Q: The target is the EIIB component of a PTS system.

Target sequence: MKKILLCCAAGMSTSMVVQRMEKAAKEKNIAVEIDAVGLEEFSEQISGCDCCLLGPQIKYKLADFAPLAGKLNKPIAVINMMDYGMMNGEKILAEAISMIENARIAQ

Starting minibinder sequence: SFREELIEAVEEFIELFKEQKEKFPDEPEIQQAFDDLLRELRKVLRYLKENPNLTDRETFETMVKVAGINDDHLFKIEDYVVRLRSQ

The two are predicted to dock like this:
């Protein structure tokens, strides 16, 4: 089971992206859990997840969030703006999985 | 083709946003915001269909525009939805 934290400002677009990621995971028979949270929930939620993806509208938070994620050995990245706007759940999911697998290899 | 794949994606967005709009039947600001989004996507869809000889470069530029349309309009719609739920 891979646990993906998707952090965003709020909203409907995040829910649509999550639904598309879950559809892609089901089609590929990949066991994932995706939690979408706001900025204020990041610190409490990241330790229970395998990676964090930031919505492109809050990419400015990467500098604030990366040190905490790094202390916990949790990979963190900003979602590509094209993939987010096109709701390309398959590509976003693939990147999250790649981040998790790369972090596990490095450990 | 890439152009035909983008047409299919835009058609899927239009159907998705029509369905989402129906979840707010008595909210005129949210209804209008979805209609604005749908209008912009329909303009792009018409452009794609009327230009069968678009290059892959031109199709990519159009895809960038679609992503921007979605992001900008959904951000506004999300703001309306948040304000509605806080009442």

A: All structures and binding outcomes here are computed predictions, not measurements.

Q: The first trial is A67K. On the binder's helix 3, A67 sits against the target's M82, G85 and M86. Would lysine strengthen the grip?

A: No, the predicted grip is far weaker. No reliable bound structure emerges, probably because a long, charged side chain cannot fit this snug, greasy spot.

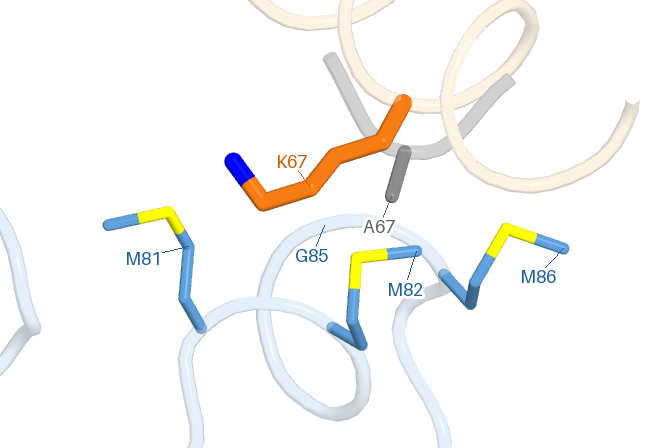
A67K beside target M81, M82, G85 and M86, with the old side chain gray, the new one orange and target residues blue. Dashes in these pictures mark polar contacts in a single prediction; the description keeps to bonds found in a majority of the models.

Q: M63, also on helix 3, touches the target's M82 and M86. Is M63I worth pursuing?

A: Yes, it is predicted to bind far better and becomes the current lead. Isoleucine meets the same methionines, while binder L16 gains target M87, and binder N70 and D71 add contacts with target G85. The stiffer, branched side chain may seat the helix better.

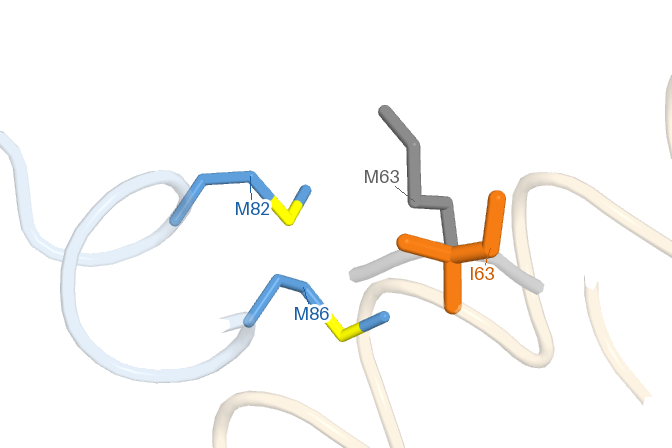
M63I beside target M82 and M86.

Q: F13 on helix 1 rests against the target's M86 and M87. Is F13N an upgrade?

A: No, a large predicted downgrade, with no convincing placement on the target. Small, polar asparagine is probably a poor cover for two methionines.

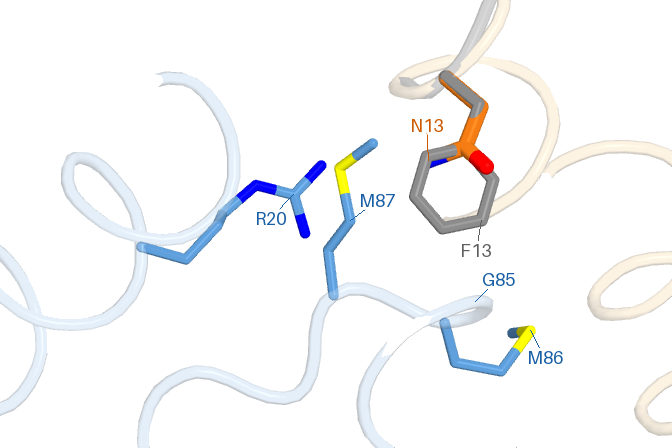
F13N laid onto the earlier pose, near target R20, M86 and M87.

Q: Q20 on helix 1 touches the target's M16. Does Q20F disrupt association?

A: Yes, predicted association is severely disrupted, and the binding position becomes uncertain. The rigid ring may be hard to accommodate in this design.

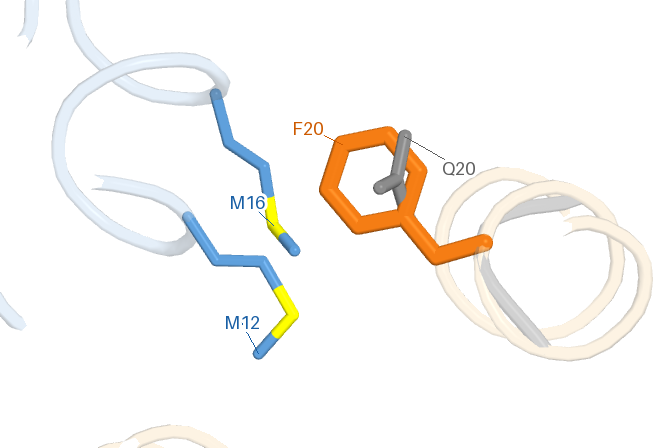
Q20F laid onto the earlier pose, near target M12 and M16.

Q: The binder's I63 lies against target M82 and M86. Would I63W tighten the hold?

A: No, the modelled hold is far weaker, with no dependable complex. Tryptophan is hydrophobic too, so its bulk is the likely problem.

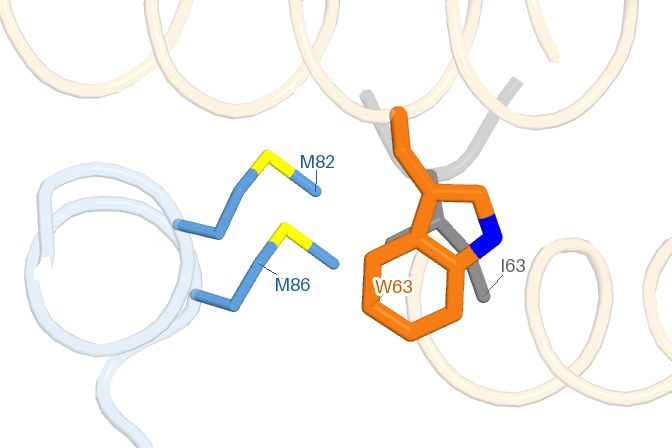
I63W beside target M82 and M86.

Q: Back at the binder's Q20, next to target M16, is Q20Y worth pursuing?

A: No, it is predicted to bind far worse. Tyrosine touches target M12 and M16 and hydrogen-bonds to Q19, but the binder shifts. Its F2, L6 and A9 gain contacts, while its L16 and F17 lose target M87 and its F24 loses target M12. The rearrangement seems to cost more than it returns.

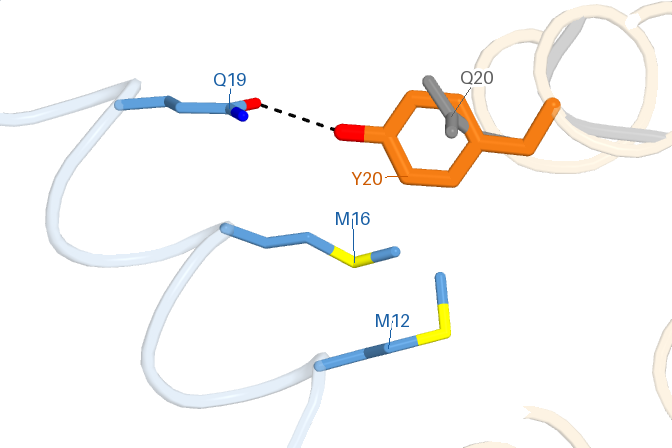
Q20Y near target M12, M16 and Q19, with the old binder laid onto the new pose.

Q: E12 on helix 1 only grazes the target's R20. Is E12R an upgrade?

A: No, a steep downgrade in the predictions, which find no clear way to dock it. Reversing the charge probably creates repulsion with target R20, so even a marginal contact can matter.

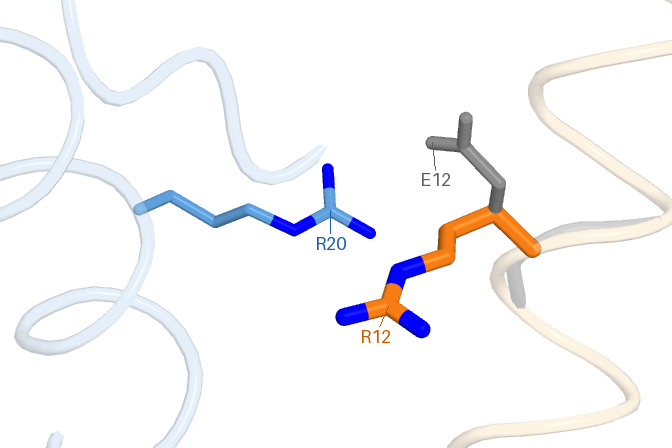
E12R laid onto the earlier pose, near target R20.

Q: D71 on helix 3 hydrogen-bonds to the backbone of target G85. Does D71L disrupt association?

A: No, predicted association is promoted, making M63I+D71L the current lead. Leucine gives up the hydrogen bond and nestles against target M81, Y84 and G85. This largely nonpolar patch probably suits leucine better than a charge that must shed water.

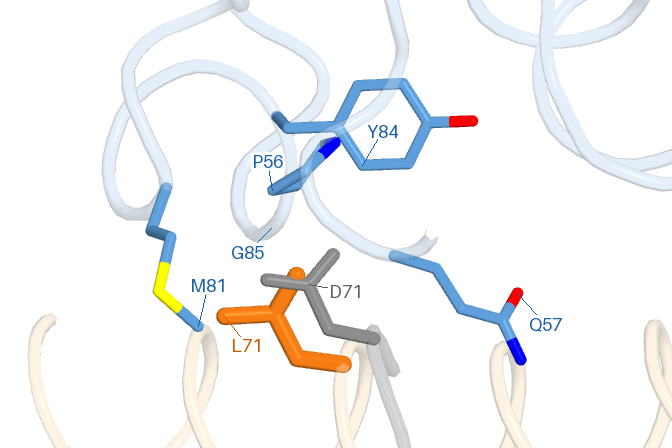
D71L beside target M81, Y84 and G85.

Q: The binder's Q20 still touches target M16. Would Q20M strengthen the grip?

A: No, computed binding stays roughly where it was, so glutamine remains. Methionine reaches target M12 as well as M16, but immobilizing its flexible chain may offset that gain.

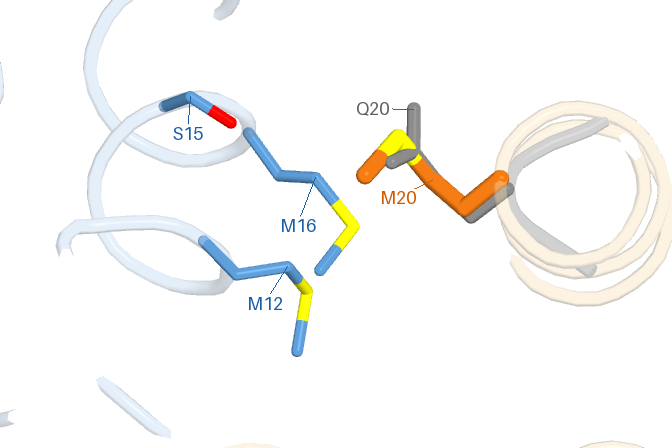
Q20M beside target M12, S15 and M16.

Q: The binder's F13 now contacts target R20, M86 and M87. Is F13M worth pursuing?

A: Not for binding, which is predicted to be about the same, so F13 stays. Methionine keeps target M86 and M87, and binder E12 gains a salt bridge to target R20, though binder A67 loses target M82. Set beside F13N, this suggests that a sizable hydrophobic side chain matters more than a ring.

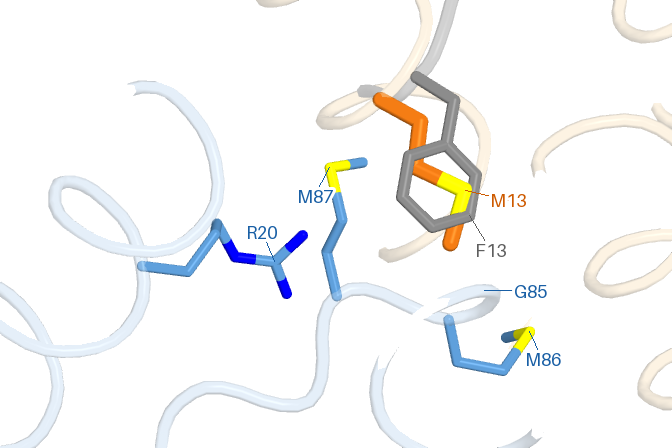
F13M beside target R20, M86 and M87.

Q: I77 on helix 3 leans on the target's M12. Is I77K an upgrade?

A: No, a major predicted downgrade, without a trustworthy bound arrangement. Lysine likely puts a charge where that methionine needs a nonpolar neighbor.

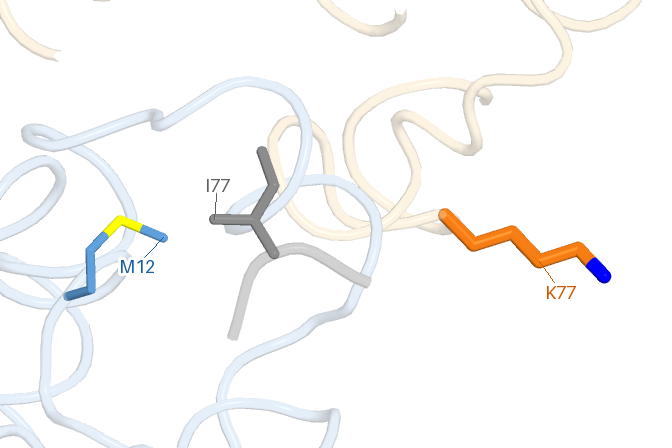
I77K laid onto the earlier pose, near target M12.

Q: F75 on helix 3 covers target P56 and Q57, and its backbone hydrogen-bonds to that glutamine. Does F75M disrupt association?

A: Yes, modelled association weakens. Methionine merely brushes target Q57, binder D79 loses its hydrogen bond to the same residue, and binder N70 and V81 lose packing. The broad ring may brace this stretch of helix against the target.

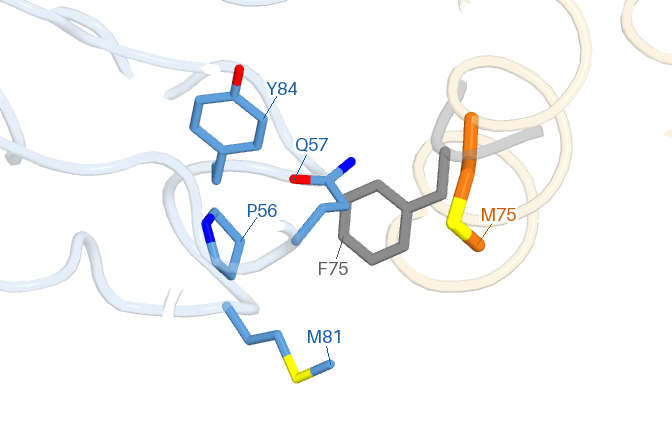
F75M beside target P56, Q57, M81 and Y84.

Q: The binder's A67 remains against target M82, G85 and M86. Would A67E strengthen the grip?

A: No, the expected grip is far weaker. Glutamate touches the same three residues, so the contacts alone don't explain it. With lysine also faring badly, the site probably resists extra size, buried charge or both.

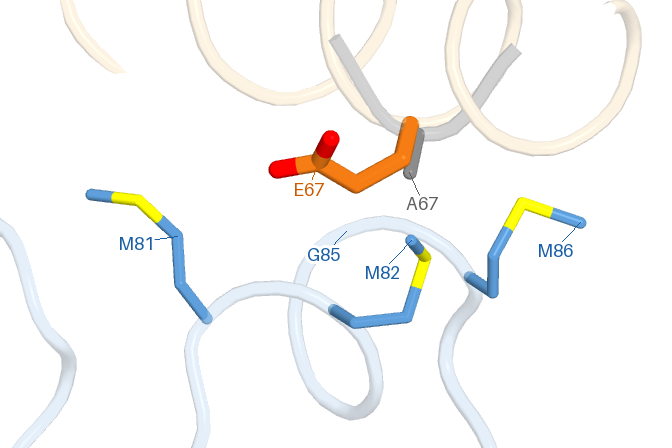
A67E beside target M81, M82, G85 and M86.

Q: E78 on helix 3 hydrogen-bonds to the backbone of target A10, M12 and S13, and to that serine's side chain. Is E78W worth pursuing?

A: No, it is predicted to bind far worse, with no well-defined placement. Glutamate's carboxylate can accept several hydrogen bonds where the target's loop enters a helix, an anchor that bulky tryptophan presumably cannot replace.

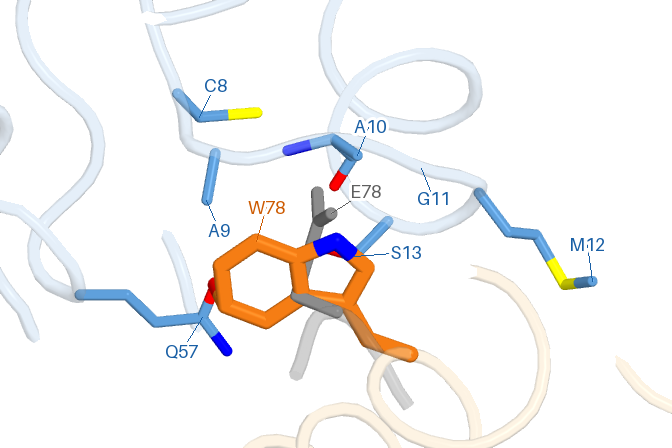
E78W beside target C8 through S13 and Q57.

Q: In the current lead, the binder's Q20 rests on target M16. Is Q20F an upgrade here?

A: Yes, a predicted upgrade, and it joins the current lead. The ring spans target S15, M16 and Q19. Binder F34 gains target M16, and binder E12 forms a salt bridge with target R20 as binder F13 leaves it. Only D71L separates this from the earlier Q20F trial, so leucine may settle the binder in a way that accommodates the ring.

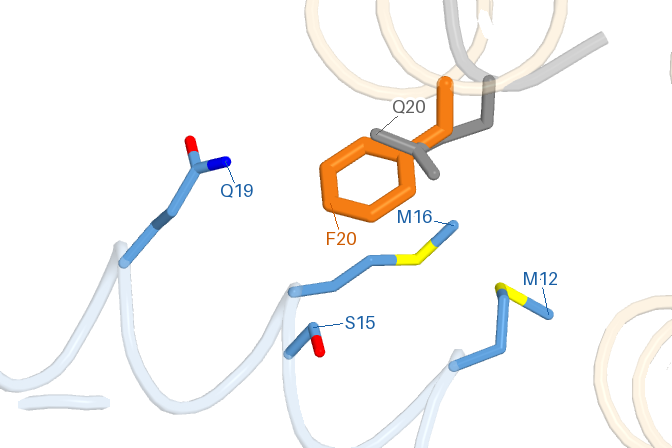
Q20F beside target M12, S15, M16 and Q19.

Q: With the binder's F20 lying across target S15, M16 and Q19, does F20G disrupt association?

A: Yes, predicted association is weaker. Glycine hardly reaches target M16, and binder L74 also loses that residue. Lost packing is the likely cause, and glycine may loosen the helix too.

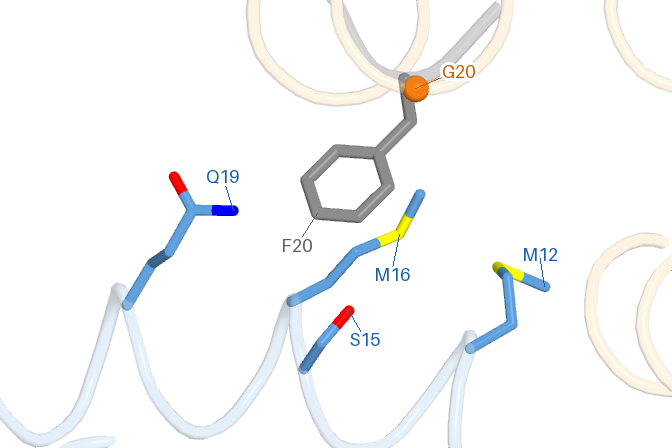
F20G beside target M12, S15, M16 and Q19.

Q: Which design comes out best overall?

A: Q20F+M63I+D71L, which is predicted to bind far better than the start and has a confidently modelled interface.

Final sequence: SFREELIEAVEEFIELFKEFKEKFPDEPEIQQAFDDLLRELRKVLRYLKENPNLTDRETFETIVKVAGINLDHLFKIEDYVVRLRSQ

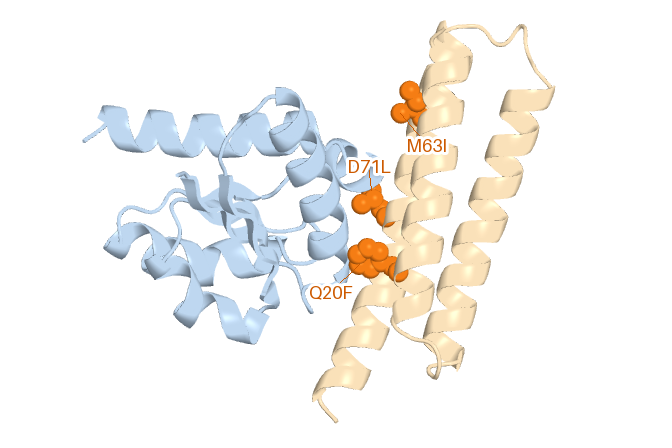
The final complex, with the target pale blue, the binder pale orange and its F20, I63 and L71 side chains as orange spheres.

Q: What does this target want from a binder?

A: The predictions favor hydrophobic cover for its two methionine-rich patches. Against target M81 through M87, that means phenylalanine or methionine at binder position 13, isoleucine at 63, a small alanine at 67 and leucine at 71. Against target M12 and M16, it means isoleucine at 77 and phenylalanine at 20, though that ring helps only with L71 present. They also favor a ring at 75 over target P56 and Q57, and two glutamates: binder E78 for the backbone around target A10 to S13, and binder E12 opposite target R20.

They disfavor charge at binder positions 67 and 77, a positive residue at 12, a small polar one at 13, glycine at 20, and tryptophan at 63 or 78. Added contacts alone do not ensure better predicted binding, and a substitution that fails in one design can deserve another trial once the interface changes.